A Minibinder for a Bacterial Nucleic Acid-Binding Protein

The starting design is an 84-residue, three-helix minibinder that lays its second helix against a largely helical face of a bacterial nucleic acid-binding protein. Every structure and binding effect described here is predicted by computation, not measured.

Target: MSRPIVLDSGPLGMVTNPKAKGVPLDCQFWLKTLLRRGERVAIPEIADYEVRRELLRAGLLRSLHRLDNLKQTLEYIPIQTETMLLAASLWAEARQTGQPTADAKALDGDVILSAQVRLLCDDNTEAIVATTNLAHLSRFINAFNWQSID

Starting design: QNDYREEIKELLKELRELGANPGTEEDLREMERIFRLLSLLLIFAGDEDDDDDDDDDEDERDFKKFDAELRALIQKALRKFKNQ

The predicted pose of the binder on its target:
């Protein structure tokens, strides 16, 4: 089976925008290309939450509808108790390495996403995360800028 | 740009050919791929023509009804794949 490509909140937000131009529109074409090739694409619940809370805050009802439809179209990875236990461990490990993250507010999302992805992986399954920001995810998981994933 | 309709038609033809024979696991995976791609195309196509909804040409109304029925069938099929 092909490896799953997991969408971080950046790419998910871009494909959720119904009036996309430029880079977000390129991202939508990219997603279409992946599905045409038969690639597996998944939405992790943390990315759904991060995109959804901003869409709700801004009152963007068409985008919310599109997000709901995308959740029915793509694979979906729920958060479970095991996810949060692993995320707590990753969070503690990151703090113990002596780098106060430049974005401590973002660390929670990074470790939850990373936990969701690691729990998908078994001995022979490898997942790839598509993101717009590599910096904090690469320490935990296989993350790539979405434009680098063909 | 607005070739979603032709792309959808080609995918439906491919799906119909797959469904004509007893399904193998490979055939089921290919059907799942096609259903997901169709679902995505309908999402993208629906957003492009929101400004043209007041055109009540009977042919256009029939096409919108067809799209809605197709979307419902695709979502039903995708739920079956998820529940496997």
């Amino acid at each position: 089976m092909s490896r799953p490509i997991v969408l971080d909140s950046g790419p998910l937000g871009m494909v959720t925008n119904p009036k996309a131009k430029g880079v977000p529109l390129d991202c939508q074409f990219w997603l279409k290309t992946l599905l045409r090739r038969g690639e597996r694409v998944a939405i992790p619940e943390i990315a759904d939450y991060e995109v959804r809370r901003e869409l709700l805050r801004a009152g963007l009802l068409r985008s919310l509808h599109r997000l709901d439809n995308l959740k029915q179209t793509l694979e979906y990875i729920p958060i479970q108790t095991e996810t949060m236990l692993l995320a707590a461990s990753l969070w503690a490990e990151a703090r113990q390495t002596g780098q106060p993250t430049a974005d401590a507010k973002a660390l929670d999302g990074d470790v939850i996403l990373s936990a969701q992805v690691r729990l998908l992986c078994d001995d022979n399954t490898e997942a790839i995360v598509a993101t717009t920001n590599l910096a904090h995810l690469s320490r935990f998981i296989n993350a790539f800028n979405w434009q680098s994933i063909d | 740009q607005n070739d979603y309709r032709e792309e959808i038609k080609e995918l439906l033809k491919e799906l119909r050919e797959l469904g004509a024979n007893p399904g193998t696991e490979e055939d089921l995976r290919e059907m799942e791929r096609i259903f997901r791609l169709l679902s995505l195309l309908l999402i993208f196509a629906g957003d492009e023509d929101d400004d043209d909804d007041d055109d009540d040409d009977e042919d256009e109304r029939d096409f919108k009804k067809f799209d809605a029925e197709l979307r419902a069938l695709i979502q039903k099929a995708l739920r079956k794949f998820k529940n496997q």

The binder's L40, L41, I43 and F44 form the nonpolar middle of the interface. Around them, its R33, R36, S39 and K82 make hydrogen bonds, while E7 and D47 pair with positive target side chains. Both chains have an R36, so watch whose is meant. Replacements are always in the binder, and each variant is built on and compared with the incumbent, the best design so far.

Q: L37 rests against target R36, and L78 grazes target Q72 and T73. Any binding benefit from L37→I with L78→V?

A: None; the pair is a predicted liability. I37 adds target L35, but V78 loses touch, and binder S39 loses its hydrogen bond to target T73 despite new contacts along helix 3. Both new residues branch close to the backbone, which may suit these helices less well than leucine.

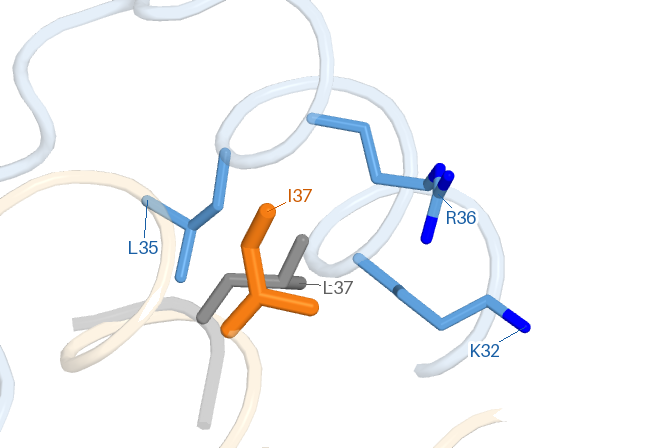
L37→I beside target K32, L35 and R36, with the old side chain gray, the new one orange and the target blue. Dashes in these pictures mark polar contacts in a single prediction; some don't hold up in repeat predictions, and the text doesn't count them.

Q: R33 hydrogen-bonds to the backbone of target R36 and lies against G38, while L78 skims the target. What's the verdict on R33→M with L78→F?

A: Unfavorable: weaker predicted binding. M33 touches the same residues but cannot donate the hydrogen bond, F78 only brushes target Q72, and the S39 bond disappears again. The lost polar contacts may be the cost.

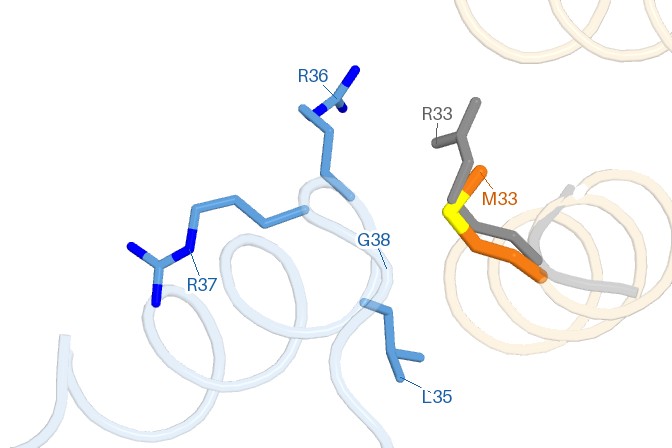
R33→M near target L35, R36, R37 and G38.

Q: Binder R36 hydrogen-bonds to the backbone of target T73, F44 leans on target Q28 and R66, and L78 is peripheral. Is R36→L with F44→S and L78→V beneficial, detrimental or neutral?

A: Strongly detrimental, by prediction, leaving no reliable bound arrangement. Losing a hydrogen-bond donor and a large aromatic surface together could explain it, but the blame cannot be divided.

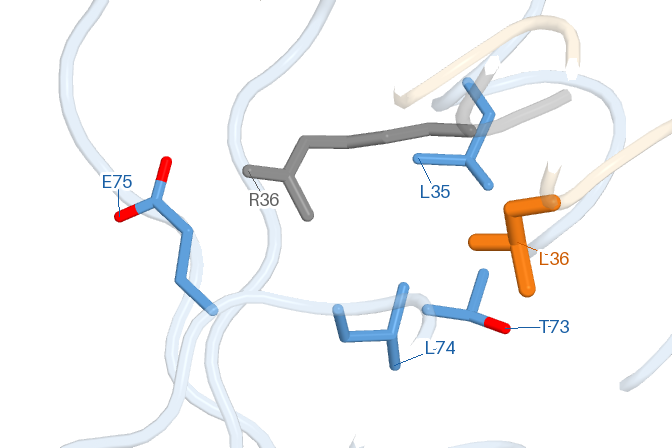
R36→L laid onto the earlier design's pose, near target L35, T73, L74 and E75.

Q: S39 hydrogen-bonds to target T73, and Q75 lightly touches target Q72 and T73. Is binding gained or reduced with S39→L and Q75→H?

A: Neither; predicted binding is about unchanged. L39 keeps nonpolar contact with T73, and H75 settles against Q72. The serine's bond seems replaceable, so its loss alone may not explain the earlier setbacks.

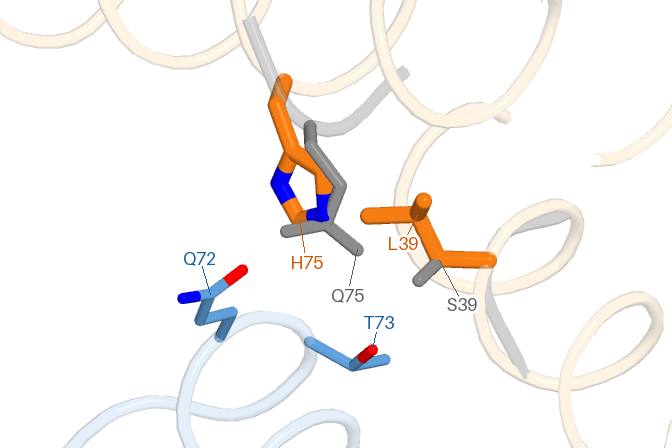
S39→L and Q75→H beside target Q72 and T73.

Q: D47, in a loop, touches target P18 and forms a salt bridge with R66; Q75 and R79 skim target Q72. Do D47→N, Q75→N and R79→H leave binding better or worse?

A: Neither; the prediction looks about equal. None of the new residues holds a steady contact, which suggests this salt bridge is dispensable, perhaps because water competes well for charges at the rim.

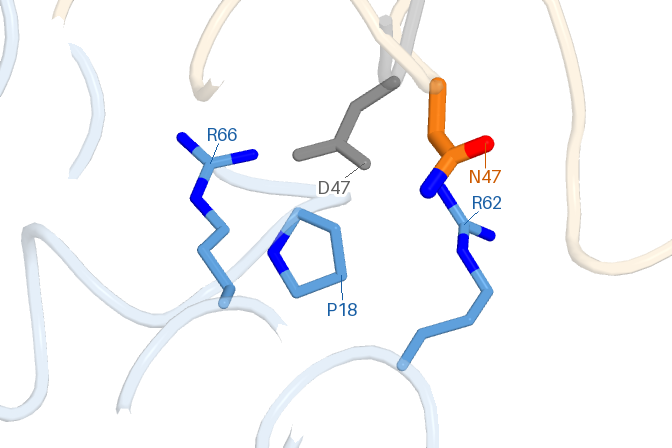
D47→N near target P18, R62 and R66.

Q: L40 nestles among target L31, K32 and L35, F44 meets target Q28 and R66, and R29 has no steady partner. Any benefit from R29→K, L40→A and F44→L?

A: None; they are a severe predicted liability, and the binder cannot be placed with confidence. Shrinking two central side chains probably leaves the hydrophobic patch poorly filled, though neither is tested alone.

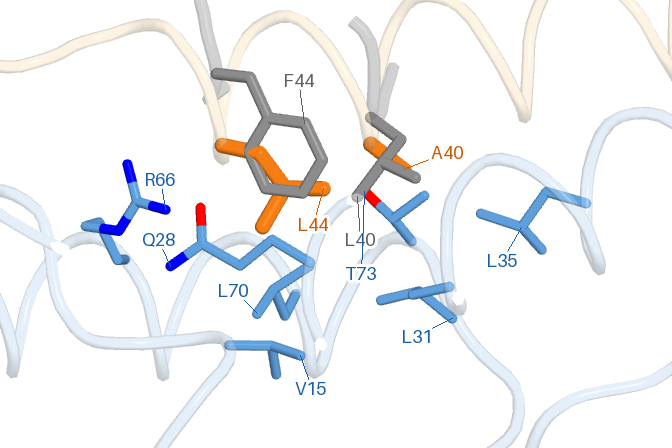
F44→L and L40→A among target V15, Q28, L31, L35, R66, L70 and T73.

Q: G23 sits in a loop without steady target contact, and K82 hydrogen-bonds to the backbone of target K71 and Q72. What's the verdict on G23→K with K82→A?

A: Indifferent: no real change in predicted binding. Neither new residue engages the target, and the S39 bond goes too. Bonds from the binder's tail apparently contribute little.

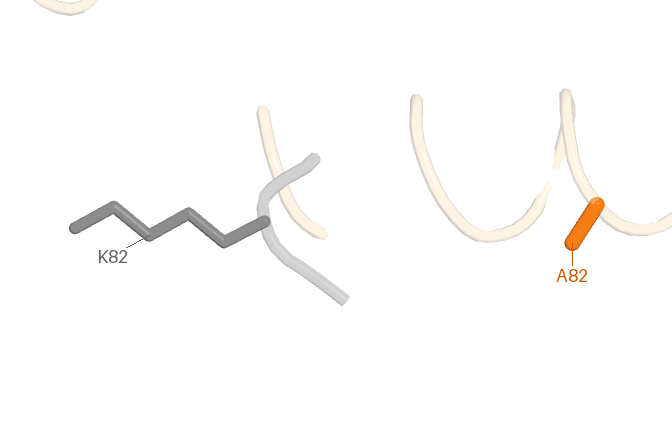
K82→A with the old binder laid onto the new pose and no target residue close enough to draw.

Q: E7, on helix 1, forms salt bridges with target K32 and R36, while binder R36 bonds to the backbone of target T73. Which label fits E7→H with R36→N: beneficial, detrimental or neutral?

A: Detrimental, by a large predicted margin, with no trustworthy docking. Histidine lacks the negative charge and asparagine lacks arginine's reach, so two polar anchors are probably lost together.

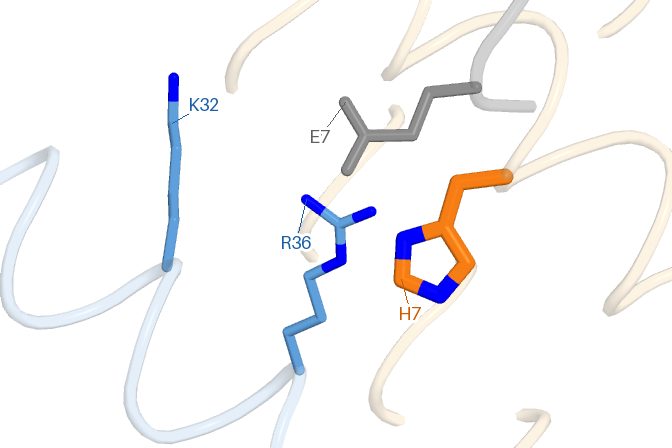
E7→H beside target K32 and R36.

Q: E7 holds those salt bridges, L40 sits on the patch around target L31 and L35, and R29 is unengaged. Is binding gained or reduced with E7→S, R29→M and L40→T?

A: Sharply reduced, in the prediction, and the complex is left uncertain. Serine cannot pair charges, and threonine puts a smaller, polar side chain on a greasy surface. Either could be responsible.

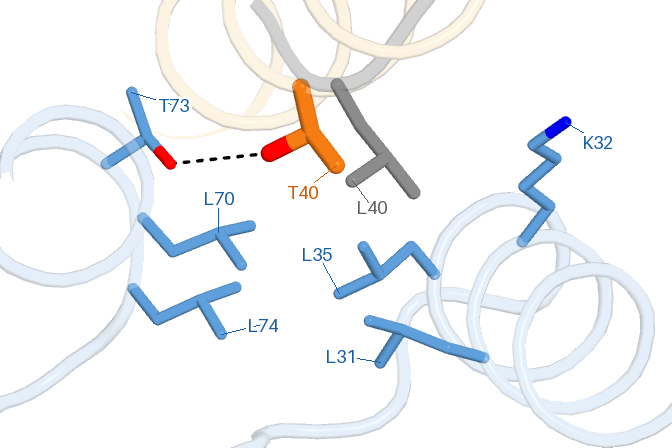
L40→T among target L31, K32, L35, L70, T73 and L74.

Q: F63 and D67, on helix 3, have no steady target contact. Tell me whether F63→W with D67→F leaves binding better or worse.

A: Better, as modelled, and this variant becomes the incumbent. Neither new residue engages the target, so contacts do not explain the gain. The larger aromatics might steady the binder's own fold.

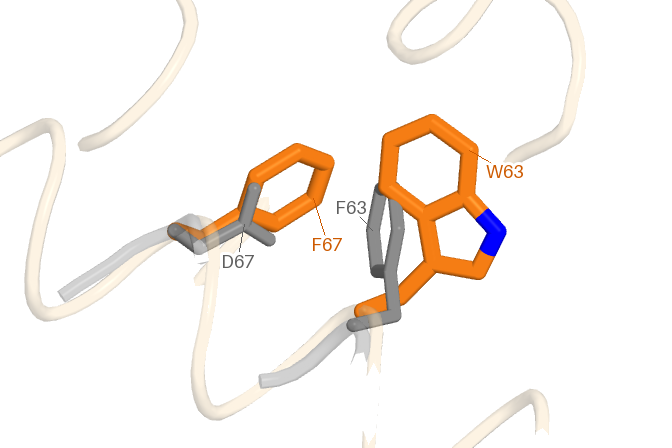
F63→W and D67→F, with no target residue close enough to draw.

Q: In this incumbent, D47 touches target P18, pairs with R66 and hydrogen-bonds through backbone to R62; binder R71 has no steady partner. Any benefit from D47→Y with R71→K?

A: No predicted benefit, and no harm. Y47 gives up those contacts, while K71 just reaches target H65 and N69. Again the aspartate looks optional.

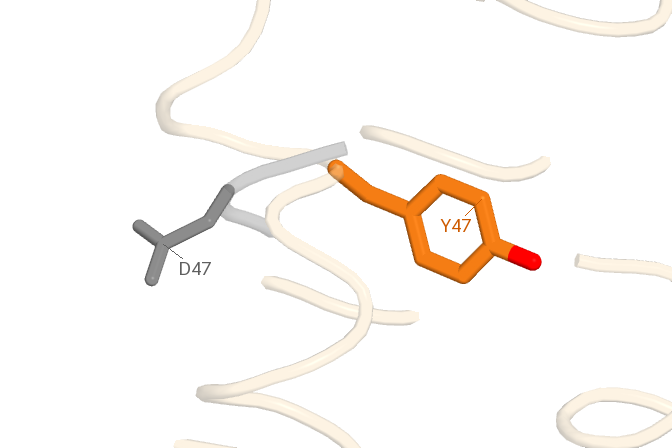
D47→Y with the old binder laid onto the new pose and no target residue close enough to draw.

Q: Binder R36 bonds to the backbone of target T73, and I43 lies against target R66, N69 and L70. What's the verdict on R36→K with I43→V?

A: Indifferent: predicted binding holds about level. V43 keeps the same partners, and K36 loses the bond but brushes target L35, T73 and E75. A long, positive side chain near that glutamate may matter more than the bond itself.

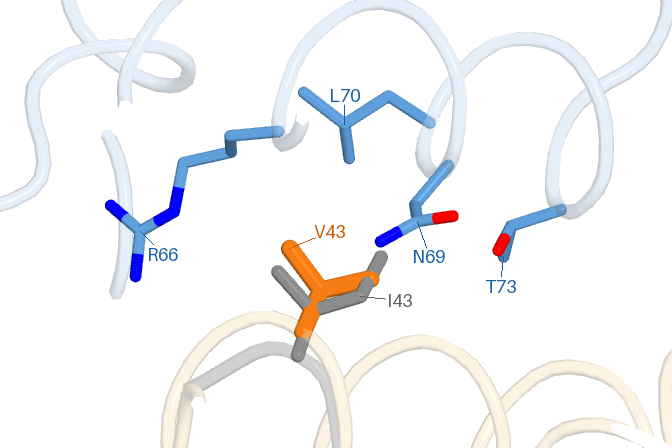
I43→V beside target R66, N69, L70 and T73.

Q: E7 and D47 pair with positive target residues, and binder R36 reaches target T73. Choose one label for E7→K, R36→Y and D47→K: beneficial, detrimental or neutral.

A: Heavily detrimental, by prediction; no dependable binding geometry emerges. The lysines would face target K32, R36 and R66, making repulsion plausible, and position 36 loses its charge as well.

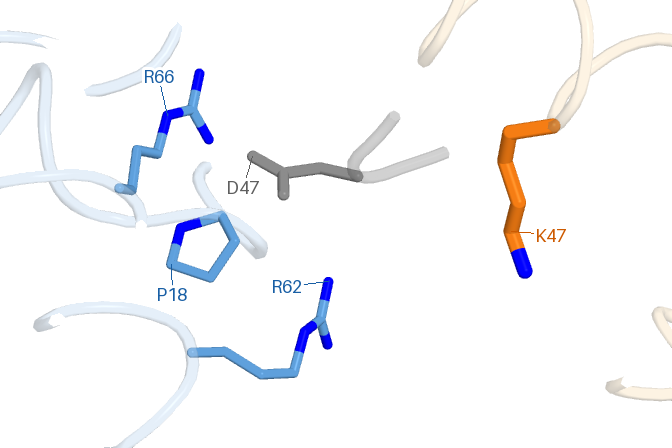
D47→K laid onto the earlier design's pose, near target P18, R62 and R66.

Q: Binder R33 and R36 bond to the backbone of target R36 and T73, respectively. Is binding gained or reduced with R33→E and R36→L?

A: Predicted binding is greatly reduced, with no convincing placement. Neither new side chain can donate a hydrogen bond to a backbone carbonyl, and glutamate may repel one.

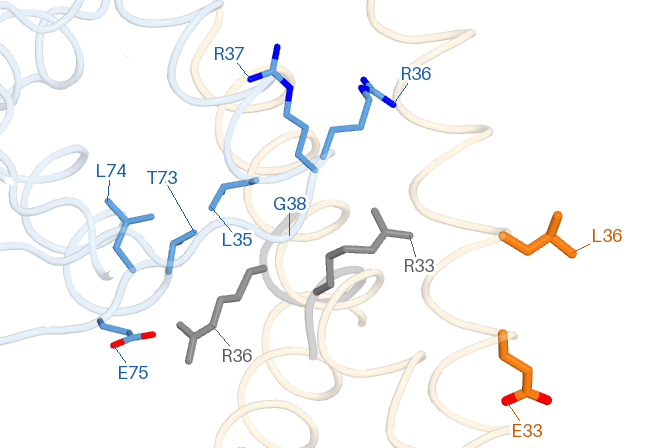
R36→L and R33→E laid onto the earlier design's pose, near target R36, G38, T73 and E75.

Q: A45 and E60 have no steady target contact, while D47 meets target P18, R62 and R66. Do A45→G, D47→Y and E60→Q leave binding better or worse?

A: Better, by prediction, and this variant takes over as incumbent. None of the three engages the target, but binder N2 now meets target F29, Y4 meets K32, and F44 adds V15. The binder may have reseated slightly. D47→Y brought no gain alongside R71→K, so the other replacements or the combination may be responsible.

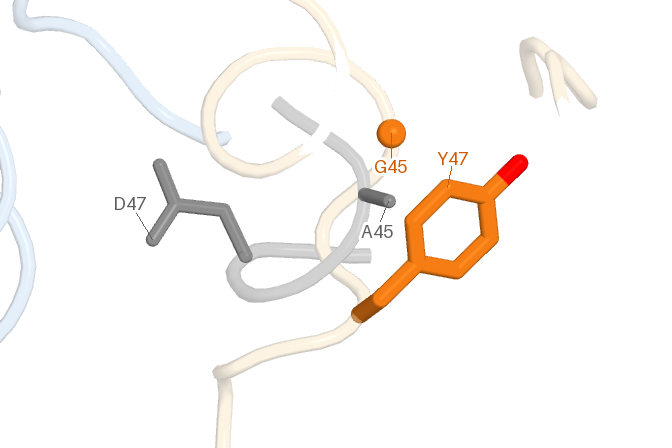
D47→Y and A45→G with the old binder laid onto the new pose and no target residue close enough to draw.

Q: E30, on helix 2, and F81, on helix 3, make no steady target contact. Any benefit from E30→R with F81→V?

A: None; they are a predicted liability. Both positions remain unengaged, and E7 even regains nonpolar contact with target R36, so contacts do not explain the loss. The binder's own packing or charge balance may suffer.

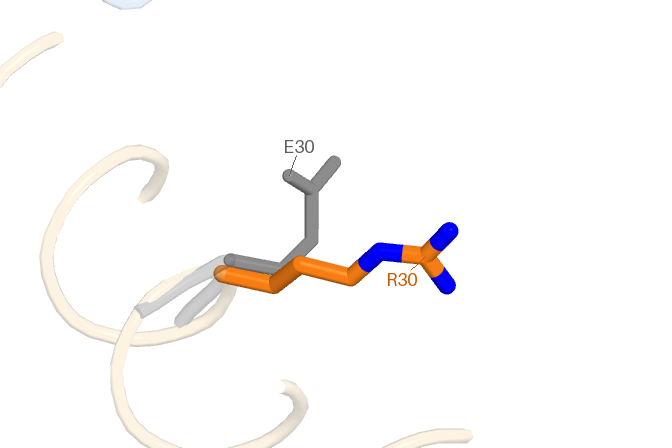
E30→R, with no target residue close enough to draw.

The best design overall carries A45→G, D47→Y, E60→Q, F63→W and D67→F. Its predicted binding is far better than the starting design's, and its interface is modelled with confidence. Its loop residues D49 and D51 now meet target R62, the latter through a salt bridge.

Final design: QNDYREEIKELLKELRELGANPGTEEDLREMERIFRLLSLLLIFGGYEDDDDDDDDDEDQRDWKKFFAELRALIQKALRKFKNQ

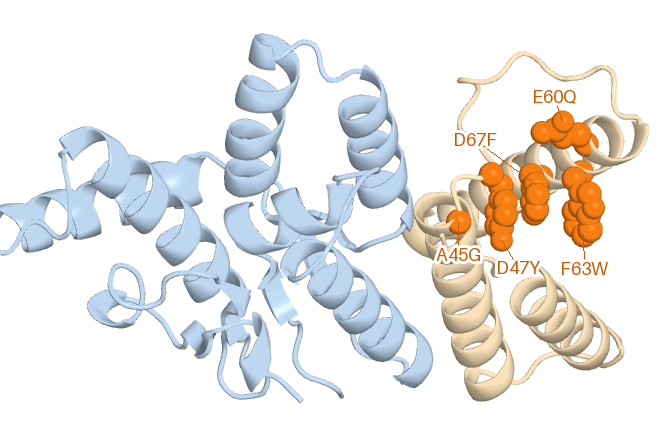
The final complex, with the target pale blue, the binder pale orange and side chains that differ from the start as orange spheres.

What does this target want? The predictions favor a nonpolar stripe on the binder's second helix: leucine at 40 against target L31 and L35, a large aromatic at 44 near target V15, Q28 and R66, and isoleucine or valine at 43 against target L70, with L37 and L41 alongside. Around it, they favor an acid at binder position 7 facing target K32 and R36, arginine at 33 to bond with the target backbone, and arginine or lysine at 36 near target T73 and E75.

Binder positions 39, 47, 75 and 82 appear more forgiving, and residues that never steadily touch the target can shift predicted binding either way. The predictions argue against shrinking 40 or 44, removing the charge at 7 or 36, and facing the target's basic residues with lysines. Each of those warnings rests on combined replacements, so the share of any one position remains an inference.